User: The target is an NAD(P)-binding domain-containing protein from Subsaximicrobium wynnwilliamsii.

Target sequence: MLTFKIVENRKEKNIKRIISLSGGGLPFPEKDKPKFADKLIRTIMKIVVPKILNDAIKHHEILKSSGLNWTIVRGPRLTNDAKTGTYRVGWVGVNAGMKVSRADLADFILSQVDDEKFNFQMPFVSI

Starting minibinder: GLSKEEEYKIAEENELLGVENGIISIFMPERLAKELVKKSGLDAEIVKNKYISGFAYIKAEDTLENWRLIESYLEELLKEHEKQ

The two are predicted to dock like this:
């Protein structure tokens, strides 16, 4: 569930656009300001789900060298609550909450198809 | 260790760290959970996972002291896991 990819079409001669989904365990040290709870969750993930974490890290490395116009959307715990259209966009430990619905996350991902604000970045989406 | 498929199932079905109704819940291998409680003196319940053998939740009151006990032993817990 935490590894989800959307590959979008591109205009002729434009760089291909890719929007992937990951979690807060994938670090973005340029922007993240992890708090104690964020650091604890990352330690627990290293213990419990190390292969998922490693795959996310490798995916980011692949995208960085790919030549694609990429964004990796990250989220906390995903819920099945109804779409609200109201959520925060920040970084781990910055303007961030503890959950987001799958519906609201999808809403943000769709908005990134034609939005260049987070090119080559890893925004964290939460409520 | 677990297979990649098993890890995805765990991540989907279990909250690794949560707070609900004034209770901290932390998901980890049962052996490490017992070690944390023993070394830290944390007043906690260990609740075995019904579906995945060898895993448990540590359940403790959401207090500053309990968070500090957990924080104090975090590095040691990771070191013990890395020996596996």
């Amino acid at each position: 569930m935490l590894t989800f990819k959307i590959v979008e079409n591109r205009k002729e001669k434009n760089i291909k656009r890719i929007i992937s989904l990951s979690g807060g365990g994938l670090p973005f040290p340029e922007k993240d300001k992890p708090k104690f709870a964020d650091k604890l969750i990352r330690t627990i993930m290293k213990i419990v789900v190390p292969k998922i974490l490693n795959d996310a890290i490798k995916h980011h490395e692949i995208l960085k060298s790919s030549g694609l116009n990429w964004t990796i959307v990250r989220g906390p715990r995903l819920t099945n609550d109804a779409k609200t259209g109201t959520y925060r966009v920040g970084w781990v430990g910055v303007n961030a909450g503890m959950k987001v619905s799958r519906a609201d996350l999808a809403d943000f991902i769709l908005s990134q198809v034609d939005d260049e604000k987070f090119n080559f970045q890893m925004p964290f989406v939460s409520i | 260790g677990l297979s990649k498929e098993e890890e995805y199932k765990i991540a989907e079905e279990n909250e690794l760290l949560g707070v609900e109704n004034g209770i901290i819940s932390i998901f980890m291998p049962e052996r490490l959970a017992k070690e944390l409680v023993k070394k830290s003196g944390l007043d906690a319940e260990i609740v075995k996972n019904k579906y995945i053998s060898g895993f448990a939740y540590i359940k403790a009151e959401d207090t500053l002291e309990n968070w500090r006990l957990i924080e104090s032993y975090l590095e040691e817990l990771l070191k013990e896991h890395e020996k596996q």

Advisor: Every structure and outcome here is predicted; none comes from measurement.

User: What do the binder substitutions Glu7Phe, Phe27Pro and Lys50Arg do?

Advisor: Predicted binding is much weaker, with no reliable pose. In the starting design, our template, Glu7 in helix 1 hydrogen-bonds to the backbone of target Lys51 and Ile52, which phenylalanine's side chain cannot do. Proline may also distort strand 2, where Phe27 meets target Val48.

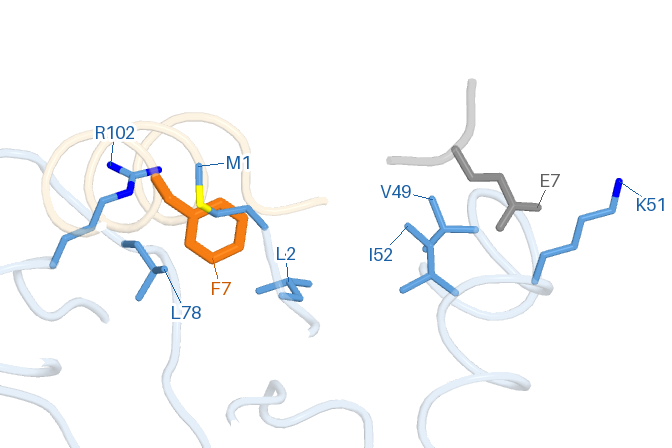
Glu7Phe overlaid on the template's pose, with the old side chain gray, the new one orange, and target residues including Lys51 and Ile52 blue. Throughout, dashed lines are the polar contacts of just the one model drawn; some don't hold up in repeat predictions, and the text doesn't count them.

User: What about Glu7Gln, Phe27Ala and Leu77Lys?

Advisor: This mutant comes out far behind in the prediction and cannot be placed confidently. Glutamine keeps Glu7's shape without its charge, while alanine removes the ring resting against target Val48. Either could matter; Leu77 has no lasting contact to lose.

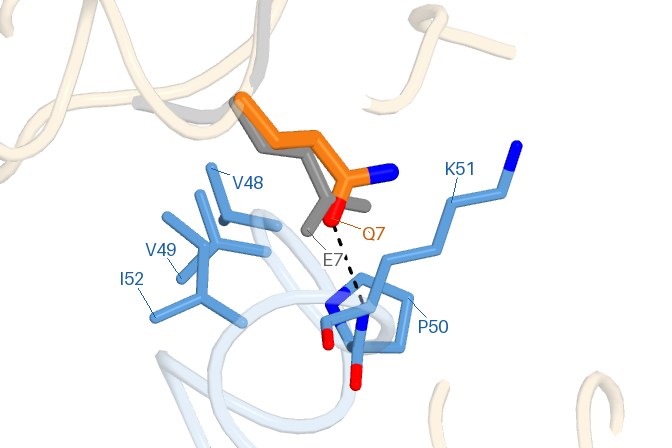
Glu7Gln beside target Val48 through Ile52.

User: And Phe27His, Leu32Phe and Leu74Pro?

Advisor: The predicted effect is strongly negative, and the pose is uncertain. Leu74 lies against target Leu40 and Thr43 in the template, and proline probably disrupts helix 3 there. Histidine also offers target Val48 a more polar partner.

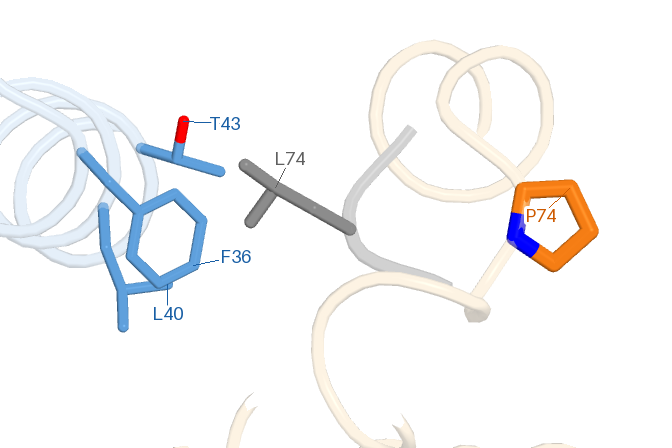
Leu74Pro overlaid on the template's pose near target Phe36, Leu40 and Thr43.

User: How do Glu7Phe, Tyr8Phe and Ile26Phe fare?

Advisor: The modelled interaction gets much weaker, leaving no dependable pose. The template's Tyr8 contacts target Ile52, and its Ile26 contacts target Ile44. Crowding at position 26 or losing Glu7's hydrogen bonds could be responsible.

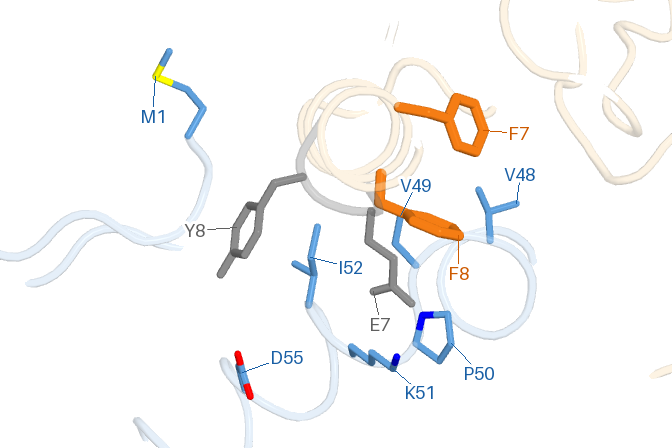
Glu7Phe and Tyr8Phe overlaid on the template's pose near target Lys51, Ile52 and Asp55.

User: What happens with Ser3Asp, Glu7Gly and Leu32Met?

Advisor: They are computed to be highly unfavorable. Gly7 only grazes target Val49 and Ile52, and the hydrogen bonds from binder positions 7 and 2 disappear. Met32 in helix 2 packs more fully against target Ile47, apparently without compensating.

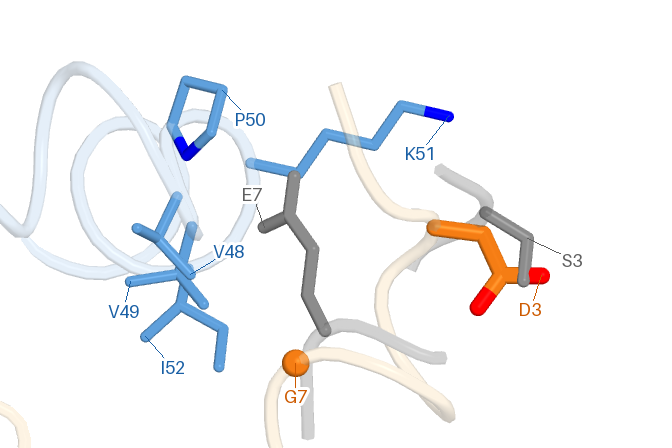
Glu7Gly and Ser3Asp beside target Val48 through Ile52.

User: And Leu2Met, Glu7Phe and Leu74Ile?

Advisor: Predicted binding is far weaker. Without a trustworthy pose the cause is unclear, but Glu7's carboxylate is again missing, and beta-branched isoleucine may suit helix 3 less than leucine.

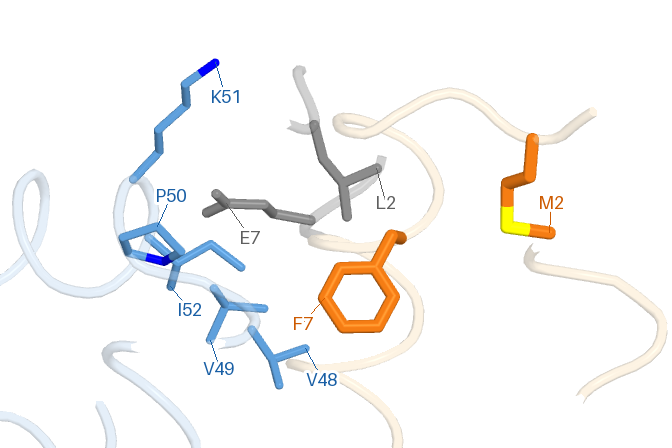
Glu7Phe and Leu2Met overlaid on the template's pose near target Val48 through Ile52.

User: What about Ser3Gly, Phe55Tyr and Leu74Met?

Advisor: Predicted binding is essentially unchanged, so the template stays. Flexible, nonpolar Met74 keeps leucine's contacts with target Leu40 and Thr43 and also reaches Ile44. Binder positions 3 and 55 only brush the target, before and after.

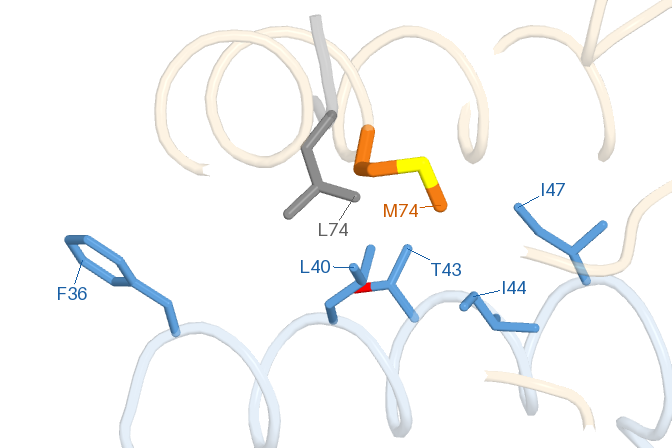
Leu74Met beside target Leu40, Thr43 and Ile44.

User: What do Glu35Lys, Trp67Arg and His81Lys do?

Advisor: Predicted binding is much stronger, and this mutant becomes the template. In helix 3, Arg67 keeps tryptophan's contact with target Phe36 but not Leu40, while Lys81 rests against target Ile47, which histidine only skims. Both have long hydrocarbon stems that may cover nonpolar surface while their charges stay in water. Lys35 makes no persistent contact.

Elsewhere, binder Ile24 gains target Phe36, while binder Leu16 and Phe27 lose packing. These mixed changes do not clearly explain so large a gain.

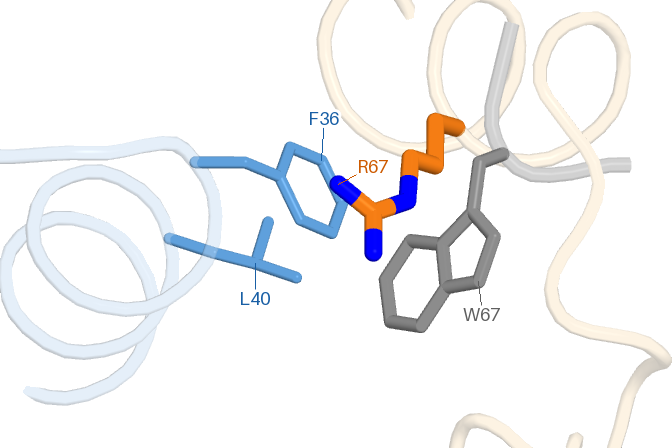
Trp67Arg beside target Phe36 and Leu40.

User: And Lys4Leu, Val19Ile and Arg31Tyr?

Advisor: The modelled interaction gets stronger, and all three join the template. Leu4 in helix 1 gives up lysine's salt bridge to target Asp55, but still touches that residue and Lys51, and adds Ile52. In strand 1, Ile19 packs against target Phe36 and Ala37, where valine scarcely reaches Ala37. Tyr31 has no stable contact. Extra nonpolar packing plausibly helps, though no substitution is tested alone.

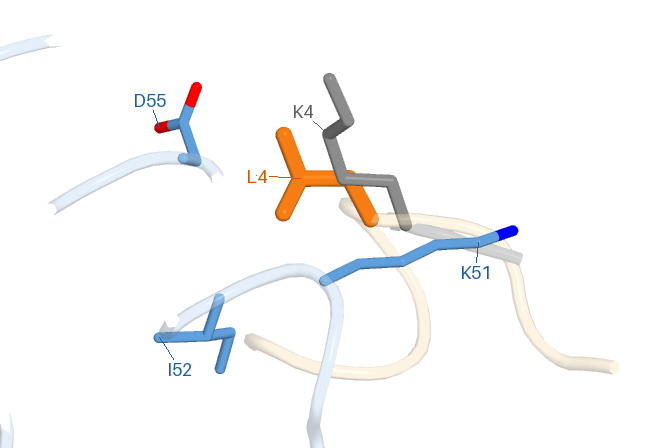
Lys4Leu beside target Lys51, Ile52 and Asp55.

User: How do Glu15Tyr, Ile26Tyr and Phe27Tyr fare?

Advisor: They come out far behind in the prediction, with no convincing pose. Loop residue 15 loses its negative charge beside target Arg77, and the strand 2 tyrosines may be too bulky or polar for target Ile44 and Val48.

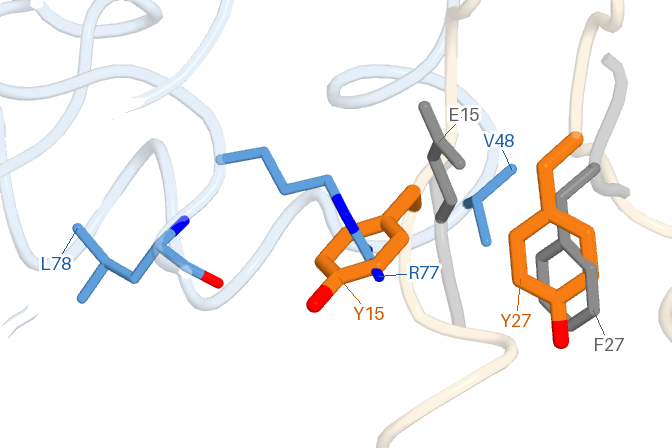
Glu15Tyr and Phe27Tyr overlaid on the template's pose near target Val48 and Arg77.

User: What about Glu7Met, Leu17Phe and Lys81Tyr?

Advisor: The predicted effect is strongly negative. Met7 still lies against target Val49 and Ile52 but lacks the hydrogen bonds, suggesting that packing alone is insufficient there. Phe17 in strand 1 loses target Ile44, and Tyr81 hardly reaches target Ile47.

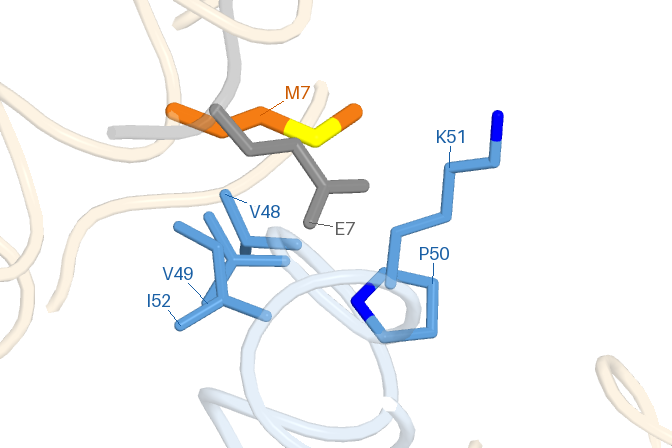
Glu7Met beside target Val48 through Ile52.

User: And Glu15Ala, Leu16Val and Leu78Met?

Advisor: The modelled interaction gets much weaker. Ala15 lets go of target Arg77, the binder shifts, and its Leu4, Ile19 and Ile24 lose contacts. That seems to outweigh Val16 reaching target Ile44, while Met78 in helix 3 simply retains target Lys46 and Ile47.

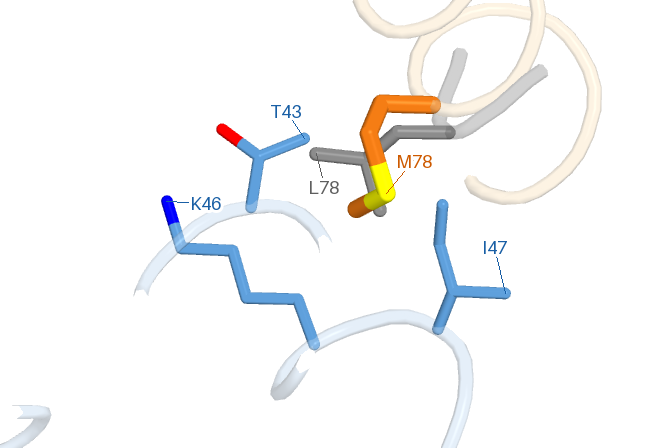
Leu78Met beside target Thr43, Lys46 and Ile47.

User: What happens with Glu7Trp, Glu15Trp and Arg67Met?

Advisor: This combination is computed to be very unfavorable. Trp7 lies against target Val48 and Val49 instead of bonding to the backbone, and binder Leu2 and Leu4 lose their hold on target Lys51. Trp15 and Met67 keep their predecessors' partners, making position 7 the likeliest cause.

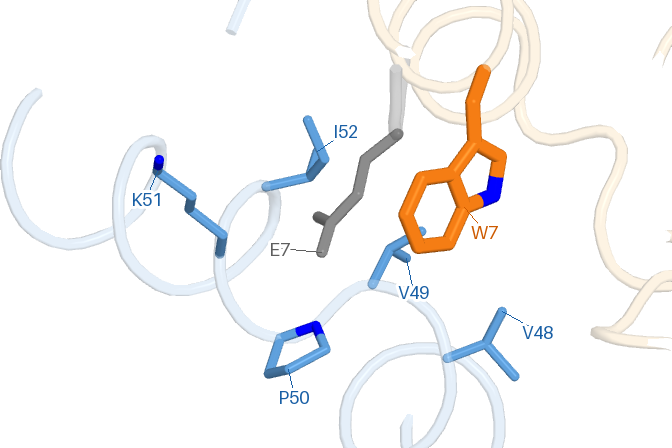
Glu7Trp beside target Val48 through Ile52.

User: What about Glu7Asp, Phe27Tyr and Leu78Phe?

Advisor: The mutant comes out about level in the prediction, and the template stays. Asp7 keeps the hydrogen bond to target Lys51, though not to Ile52, so a shorter carboxylate appears workable. Tyr27 loosens from target Val48 as binder Pro29 gains it, and Phe78 preserves leucine's contacts.

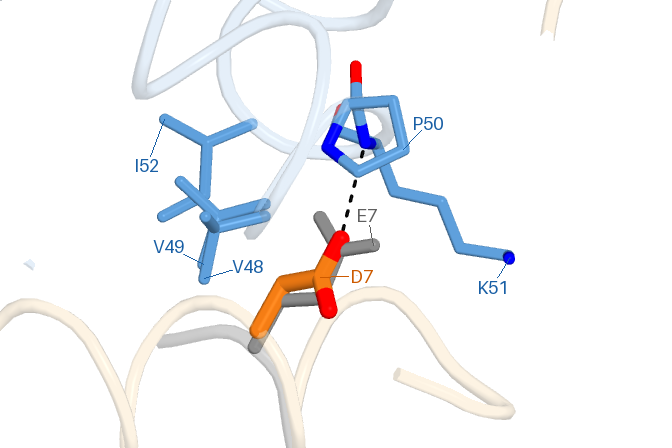
Glu7Asp beside target Val48 through Ile52.

User: And Tyr8Met, Arg67Val and Glu71Asp?

Advisor: Predicted binding is weaker. Met8 keeps target Ile52 and adds target Leu2, and the shorter Val67 and Asp71 still meet target Phe36. The cost may be indirect, since binder Leu16, Leu17 and Ile19 all lose some packing.

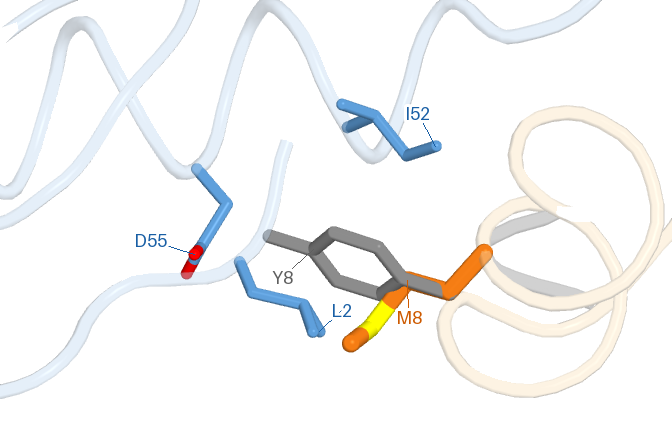
Tyr8Met beside target Leu2, Ile52 and Asp55.

User: How do Glu15Asp, Ile19Glu and Glu75Tyr fare?

Advisor: Their predicted effect is negative. Asp15 forms a salt bridge with target Arg77, but Glu19 gives up isoleucine's packing against target Phe36 and Ala37, a nonpolar patch that probably suits a carboxylate poorly. Position 75 still only grazes target Thr43.

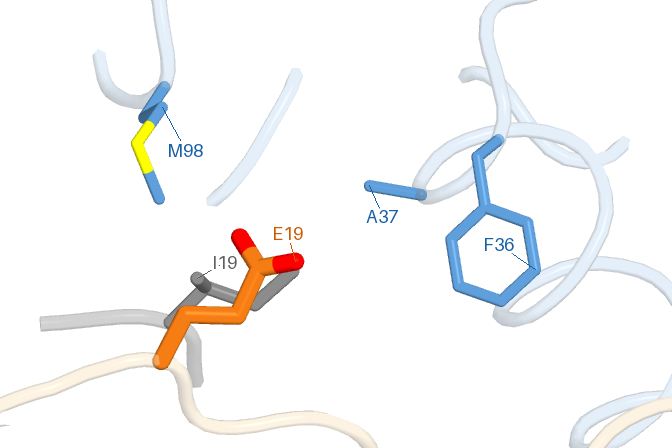
Ile19Glu beside target Phe36, Ala37 and Met98.

User: What do Glu7Met, Leu74His and Glu75Arg do?

Advisor: Predicted binding is far weaker, and no reliable pose emerges. Methionine cannot replace Glu7's hydrogen bonds, and histidine may be too polar for target Leu40, where leucine and methionine both fit.

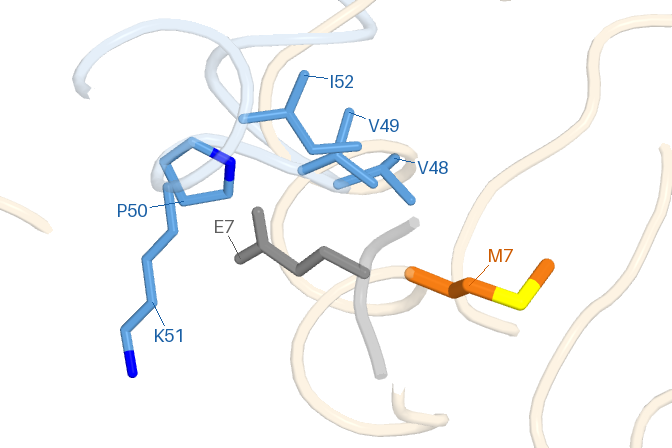
Glu7Met overlaid on the template's pose near target Val48 through Ile52.

User: Which design is best overall?

Advisor: The template carrying Lys4Leu, Val19Ile, Arg31Tyr, Glu35Lys, Trp67Arg and His81Lys comes out far ahead of the start in the prediction, with a confidently modelled interface.

Its sequence: GLSLEEEYKIAEENELLGIENGIISIFMPEYLAKKLVKKSGLDAEIVKNKYISGFAYIKAEDTLENRRLIESYLEELLKEKEKQ

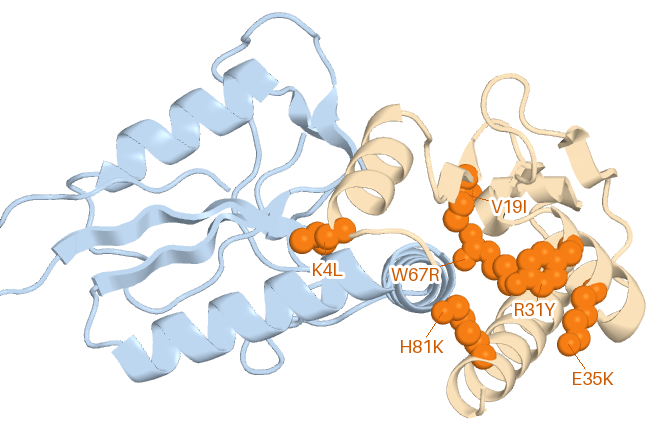
The final complex, with the target pale blue, the binder pale orange and the substituted side chains as orange spheres.

User: What does this target want from a binder?

Advisor: The predictions favor a carboxylate at binder position 7, hydrogen-bonded to the target backbone around Lys51. Only the aspartate mutant holds level when Glu7 is replaced, although every replacement comes with other substitutions.

They also favor nonpolar cover along the target's helical surface: binder Ile19 and Ile24 at target Phe36; binder Leu17, Ile26, Ile70 and Leu74 around target Leu40 and Ile44; binder Phe27 at target Val48; and binder Leu4 and Tyr8 at target Ile52. Long side chains appear to suit helix 3, with Arg67 against target Phe36, and Leu78 and Lys81 against target Ile47. An acidic residue at 15 complements target Arg77.

The predictions argue against removing the charge at 7, putting a carboxylate at 19, trimming 15 to alanine, placing proline in a contacting helix or strand, or adding bulky rings at 17 and 26.